The binder covers a surface made mostly of loops on a Cu-Zn superoxide dismutase from Falsiroseomonas bella. Acidic side chains and arginines lie there among glycines and prolines, and the binder, a 64-residue miniprotein, meets them with two helices.

Target sequence: MRKAFGLAFLLSLPLAAGTQAQAGLQPQLPEGTPQAQGSFIDPKGERIGSAHLADTPNGVLITVELRNLPPGVHAFHVHETGRCEADGGFRSAGGHYAPRGHQHGYLVQGGAHAGDMPNQQVGEDGMLRAQVMNDKVTLRPGEASLLDRDGSAIVLHAQADDHRSQPAGDAGGRIACAVIERRG

Starting binder: GLEGLSEDERDRVRKRRSRLRDIKAFLARLEENPDGSDISKDTYEFLIEQAREYGFLPPSPEDQ

Every structure and outcome here is a computer prediction, untested by experiment.

## Round 1: Arg10Gln/Ser40Asp

The binder's Arg10 has no lasting contact with the target, and its Ser40, in the loop between the helices, only grazes the target's Gly172. What does Arg10Gln/Ser40Asp do?

The modelled interface improves greatly, and both mutations are carried forward. Gln10 stays out of contact, while Asp40 settles against the target's Gly172 and Asp170, despite sharing the latter's charge. The binder's Arg14 also gains a salt bridge to Glu143. A closer fit at the loop may help, but neither mutation is tested alone.

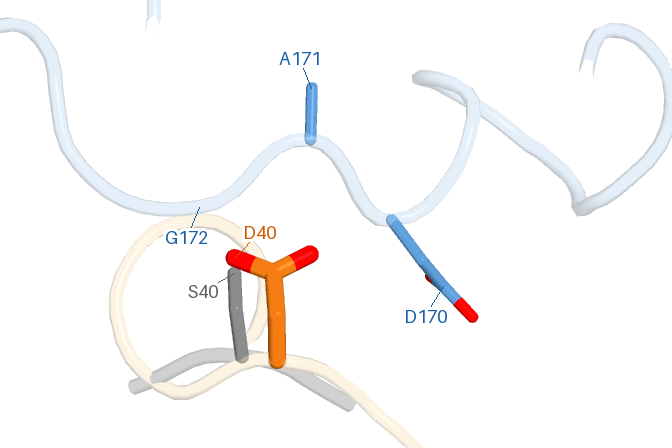
Ser40Asp near the target's Asp170 and Gly172, with the old side chain gray, the new one orange and target residues blue. In every panel, a dashed line is a polar contact in that particular model; some don't hold up in repeat predictions, and the text doesn't count them.

## Round 2: Phe46Val

On the binder's second helix, Phe46 rests against the target's Arg91, Gly94 and Gly95. How does the smaller side chain of Phe46Val fare?

It is predicted to be tolerated, with no gain, so Phe46 stays. Val46 reaches only Arg91, while the binder's Thr43 picks up Pro167. Covering the glycines with a ring appears dispensable.

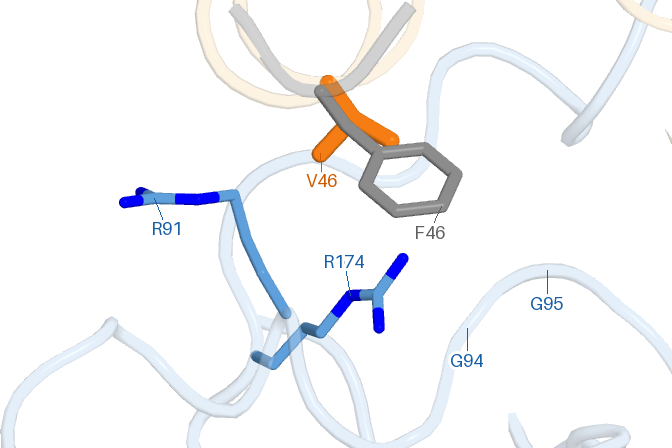
Phe46Val beside the target's Arg91, Gly94 and Gly95.

## Round 3: Asp40Tyr/Phe46Glu

The binder's Asp40 lies against the target's Asp170 and Gly172, and Phe46 covers Arg91 and the neighbouring glycines. What follows from Asp40Tyr/Phe46Glu?

Predicted binding is much weaker than for the best design so far. Tyr40 touches Gln159 and Asp170 but leaves Gly172. Glu46 keeps Arg91 and forms a salt bridge with Arg174, but leaves the glycines. Since valine also gave up those glycines, the likelier costs are bulk at position 40 or a partly buried charge at 46.

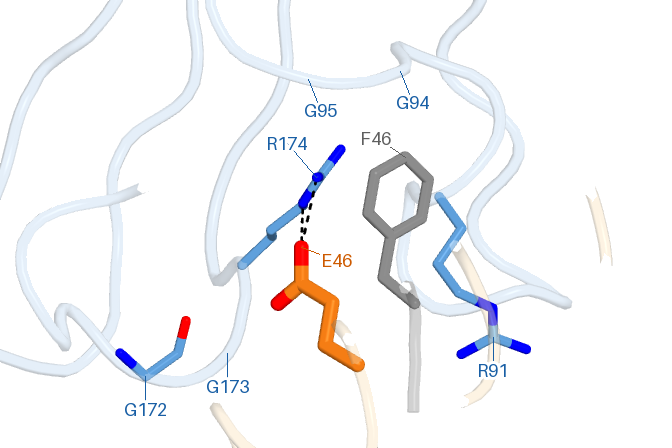
Phe46Glu with the target's Arg91, Gly94, Gly95 and Arg174.

## Round 4: Lys15Arg/Leu47Val

The binder's Lys15, on the first helix, forms salt bridges with the target's Asp148 and Asp150, touches Tyr97, and hydrogen-bonds to the backbone of Glu80 and Gly151. Leu47 leans on Pro167. Does Lys15Arg/Leu47Val make a difference?

The modelled interface is about as good as before, and neither mutation is kept. Arg15 loses the backbone bonds and the Asp148 bridge but holds Asp150, and Val47 still meets Pro167. Retaining a positive charge in this acidic patch may be enough.

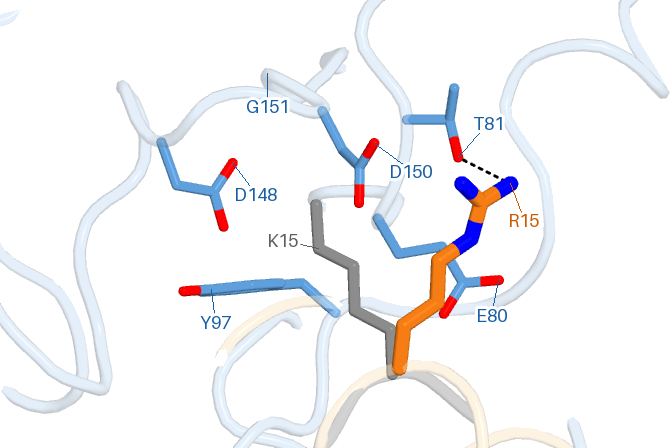
Lys15Arg among the target's Glu80, Asp148 and Asp150.

## Round 5: Arg19Glu/Arg29Asn

The binder's Arg19 pairs with the target's Glu80, while Arg29 pairs with Asp170 and bonds to the backbone of Gln166. Where does Arg19Glu/Arg29Asn lead?

The variant is expected to be a far weaker binder, and it cannot be placed reliably on the target. Both mutations remove a partner for a target carboxylate, and Glu19 would probably repel Glu80, though their shares cannot be separated.

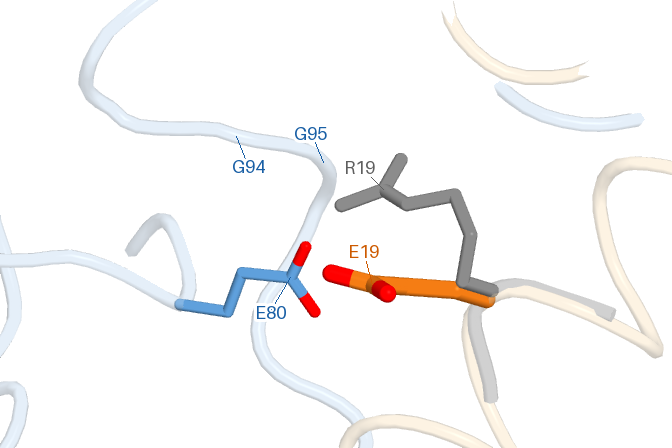
Arg19Glu near the target's Glu80, Gly94 and Gly95.

## Round 6: Asp11Glu/Asp22Tyr

The binder's Asp11 sits close to the similarly charged Asp148 and Asp150 of the target, and Asp22 touches Pro167. What happens with the larger side chains of Asp11Glu/Asp22Tyr?

Predicted binding is essentially unchanged, and the best design so far stands. Glu11 adds backbone hydrogen bonds to Arg149 and Asp150, and Tyr22 spreads onto Gly95, His96 and His113. Meanwhile the binder's Arg14, Ser18 and Arg21 lose contacts, so gains and losses may cancel.

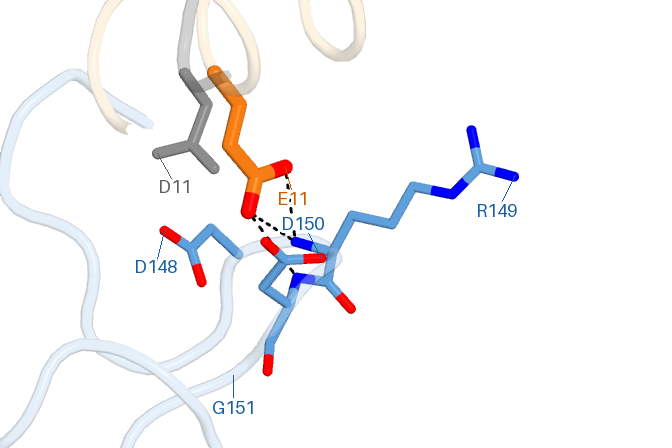
Asp11Glu beside the target's Asp148, Arg149 and Asp150.

## Round 7: Lys41Asp

Lys41, at the start of the binder's second helix, makes no persistent contact with the target. Does Lys41Asp matter?

It is predicted to be advantageous and is carried forward. Asp41 makes no steady contact either, but nearby Asp42 now meets the target's Arg174 and Thr43 meets Pro167, while Arg14 loses its bridge to Glu143. The effect is probably indirect: aspartate suits the positive end of a helix dipole and may steady this segment.

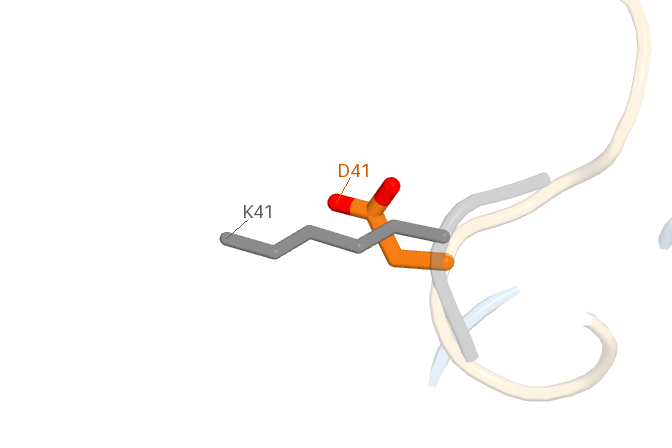
Lys41Asp, with no target residue close enough to be drawn.

## Round 8: Arg21Gln/Asp40Glu

The binder's Arg21 bonds to the backbone of the target's Ala98 and lies against Gly101. Asp40 touches Asp170 and now bonds to the backbone of Gly172. How does Arg21Gln/Asp40Glu compare?

It underperforms badly in silico, leaving its position on the target uncertain. Glutamine may be too short to replace Arg21, or glutamate too long for the Gly172 bond. The latter would fit round 3, but both rounds include another mutation.

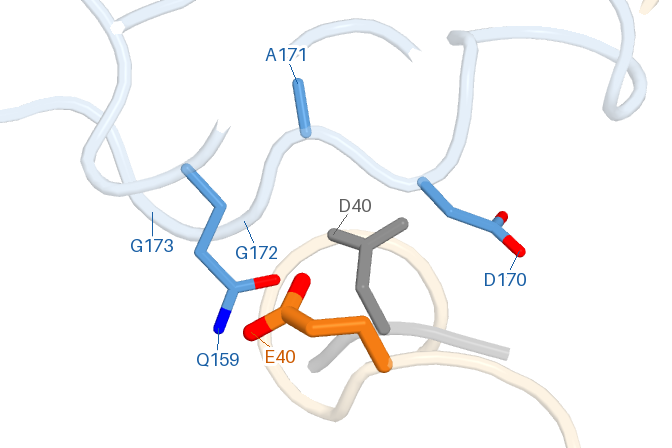
Asp40Glu near the target's Asp170, Gly172 and Gly173.

## Round 9: Lys15Glu/Ile39Val

The binder's Lys15 engages the target's Glu80, Asp148 and Asp150, whereas Ile39, in the loop, just brushes Asp170. What is the effect of Lys15Glu/Ile39Val?

The pair is predicted to be severely damaging, and no dependable binding arrangement emerges. A carboxylate in that acidic cluster is the likely cause, consistent with arginine being accepted there, although Val39 may contribute.

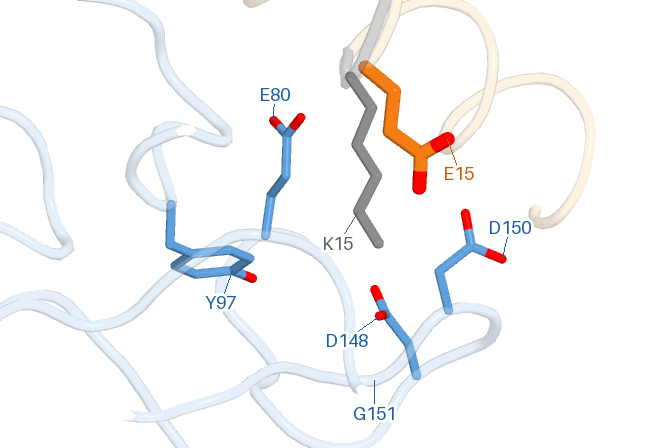
Lys15Glu among the target's Glu80, Asp148 and Asp150.

## Round 10: Asp22Ser/Leu47Gln

From different helices, the binder's Asp22 and Leu47 both touch the target's Pro167. What comes of Asp22Ser/Leu47Gln?

This variant outperforms the best design so far in silico, and both mutations are kept. Ser22 and Gln47 still touch Pro167, while the binder's Ser18 regains Ala98 and Arg19 rests against Glu80. Removing a charge beside the nonpolar proline could help, but the contacts single out neither mutation.

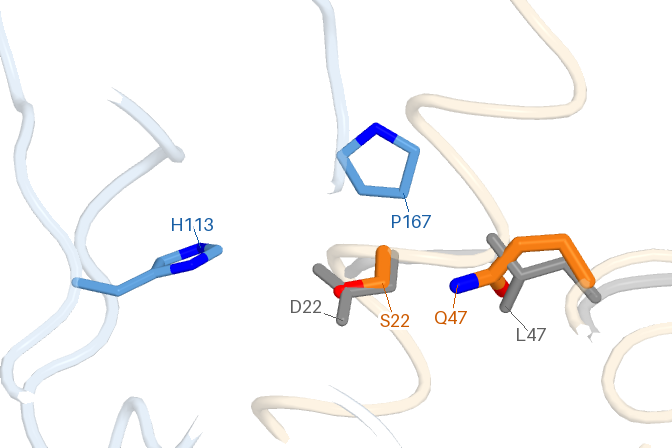
Asp22Ser/Leu47Gln around the target's Pro167 and His113.

## Round 11: Glu49Arg

Glu49, on the binder's second helix, makes only glancing contact with the target's Arg91. What does reversing its charge with Glu49Arg do?

Predicted binding is far weaker, with no trustworthy placement of the binder. Arg49 plausibly repels Arg91, so charge seems to count even where direct contact is slight.

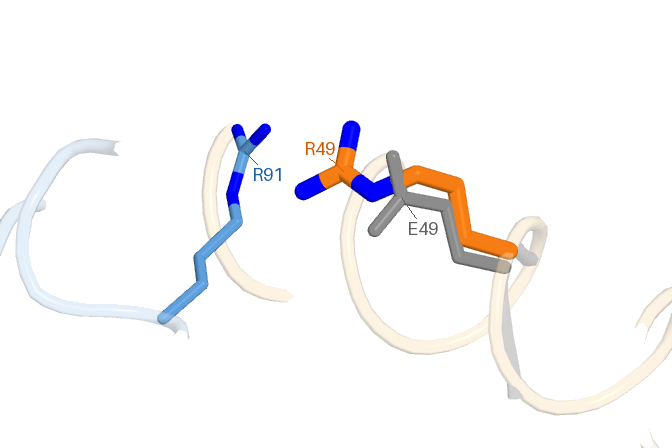
Glu49Arg near the target's Arg91, with the variant laid onto the earlier design's pose.

## Round 12: Arg12Lys/Gln47Arg

The binder's Arg12 lies near another positive charge, the target's Arg149, and Gln47 touches Pro167. How does Arg12Lys/Gln47Arg turn out?

The modelled interface deteriorates sharply, and the binding geometry becomes uncertain. Lys12 preserves its charge, so suspicion falls more on Arg47, which brings a long, charged side chain to a site that accepts leucine, valine and glutamine. The pairing leaves this unproven.

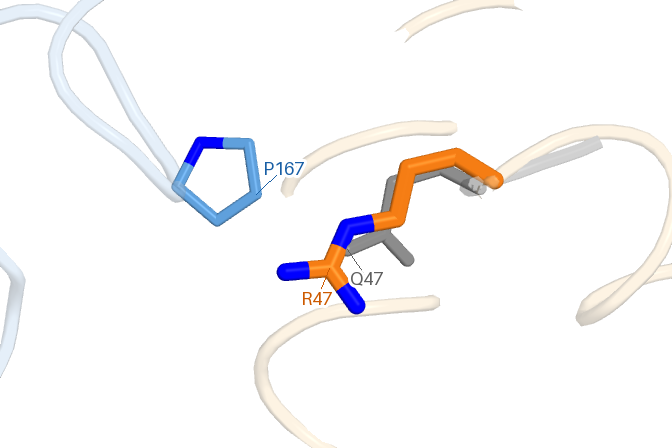
Gln47Arg beside the target's Pro167, with the variant laid onto the earlier design's pose.

## Round 13: Ser22Phe/Arg29Lys

The binder's Ser22 touches the target's Pro167, and Arg29 holds both Asp170 and the backbone of Gln166. What does Ser22Phe/Arg29Lys bring?

A much weaker binder is expected. Phe22 adds Ala98 and His113, but Lys29, while keeping Gln166, loses the Asp170 salt bridge. The binder's Arg14 and Ala25 also slip off Pro99 and Gln166. Because a ring at position 22 was tolerated in round 6, the lost bridge is a plausible cause, though the ring may disturb the helix too.

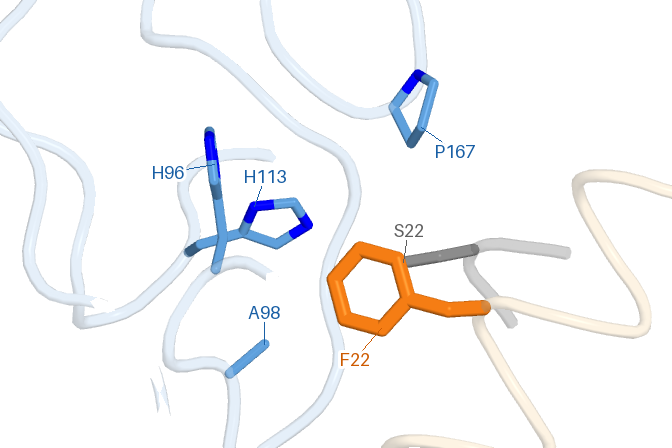
Ser22Phe among the target's Ala98, His113 and Pro167.

## Round 14: Arg14Tyr/Ala25Thr

On the binder's first helix, Arg14 lies across the target's Pro99 and Glu143, and Ala25 meets Gln166. What results from Arg14Tyr/Ala25Thr?

The variant falls far behind in silico. Both new residues keep the same partners, and the binder's Asp42 loses Gly172, which hardly explains so large a drop. Losing a positive charge near Glu143, or threonine's poorer fit to a helix, might contribute.

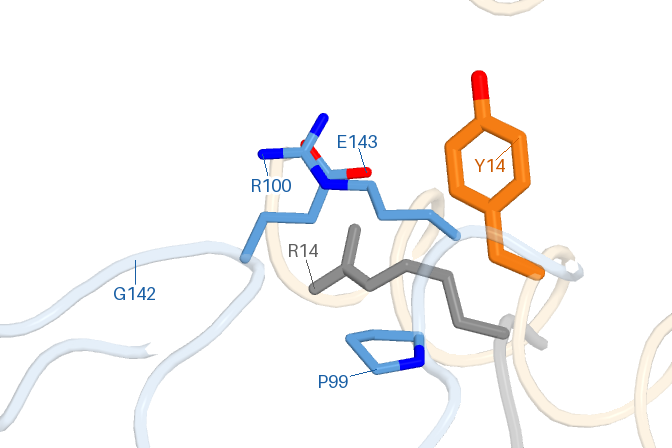
Arg14Tyr beside the target's Pro99 and Glu143.

## Round 15: Arg19Tyr

The binder's Arg19 lies against the target's Glu80 and forms a salt bridge with it. How does Arg19Tyr perform?

Predicted binding is weaker, and Arg19 stays. Tyr19 hydrogen-bonds to Glu80 and the backbone of Gly95, while the binder's Lys15 trades its Glu80 backbone bond for a salt bridge. Neutral hydrogen bonds apparently fall short of arginine's charge pairing, in keeping with round 5.

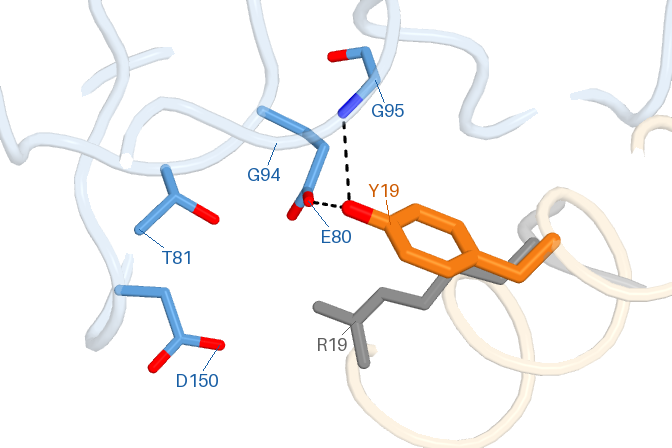
Arg19Tyr near the target's Glu80 and Gly95.

## Round 16: Phe26Trp/Asp42Gly

The binder's Phe26 skims the target's Pro167, while Asp42 lies along Gly172 and Gly173 and forms a salt bridge with Arg174. What does Phe26Trp/Asp42Gly change?

It is predicted to be highly damaging, and the binder finds no convincing position. Glycine removes the side chain that pairs with Arg174 and may loosen the helix, while tryptophan could add crowding. Either may be responsible.

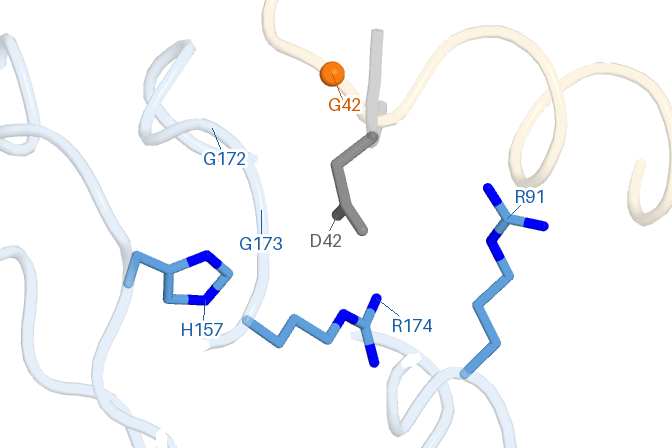
Asp42Gly near the target's Gly172, Gly173 and Arg174, with the variant laid onto the earlier design's pose.

## What the predictions favor

The best design overall comes from round 10 and carries Arg10Gln/Asp22Ser/Ser40Asp/Lys41Asp/Leu47Gln. Its interface is modelled with confidence, and its predicted binding is far stronger than that of the starting design.

Final binder: GLEGLSEDEQDRVRKRRSRLRSIKAFLARLEENPDGSDIDDDTYEFQIEQAREYGFLPPSPEDQ

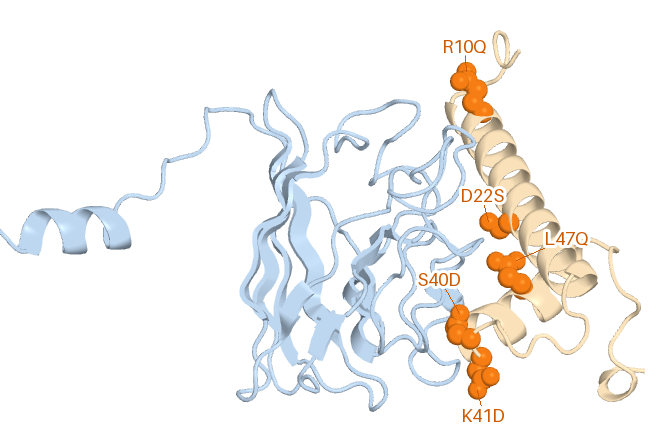
The whole final complex, with the target pale blue, the binder pale orange and side chains that differ from the start as orange spheres.

On the binder's first helix, the predictions favor positive side chains facing the target's acids: lysine or arginine at 15 for the Asp148 and Asp150 patch, Arg19 for Glu80, and Arg29 for Asp170. Arg14 and Arg21 also seem worth keeping. Around the second helix they favor acids: Asp42 for the target's Arg174, Glu45 and Glu49 near Arg91, Asp40 against Gly172, and Asp41 at the helix start. Neutral residues suit the rest, with Ser22 and Gln47 against the target's Pro167 and phenylalanine or valine at 46.

The predictions argue against acids at binder positions 15 and 19, arginine at 47 or 49, longer side chains at 40, and glycine at 42. Of these, only the warning at 49 rests on a mutation tested alone. Extra contacts from aromatic rings bring no predicted gain in the variants tried, so matching the local charge looks like the better guide on this surface.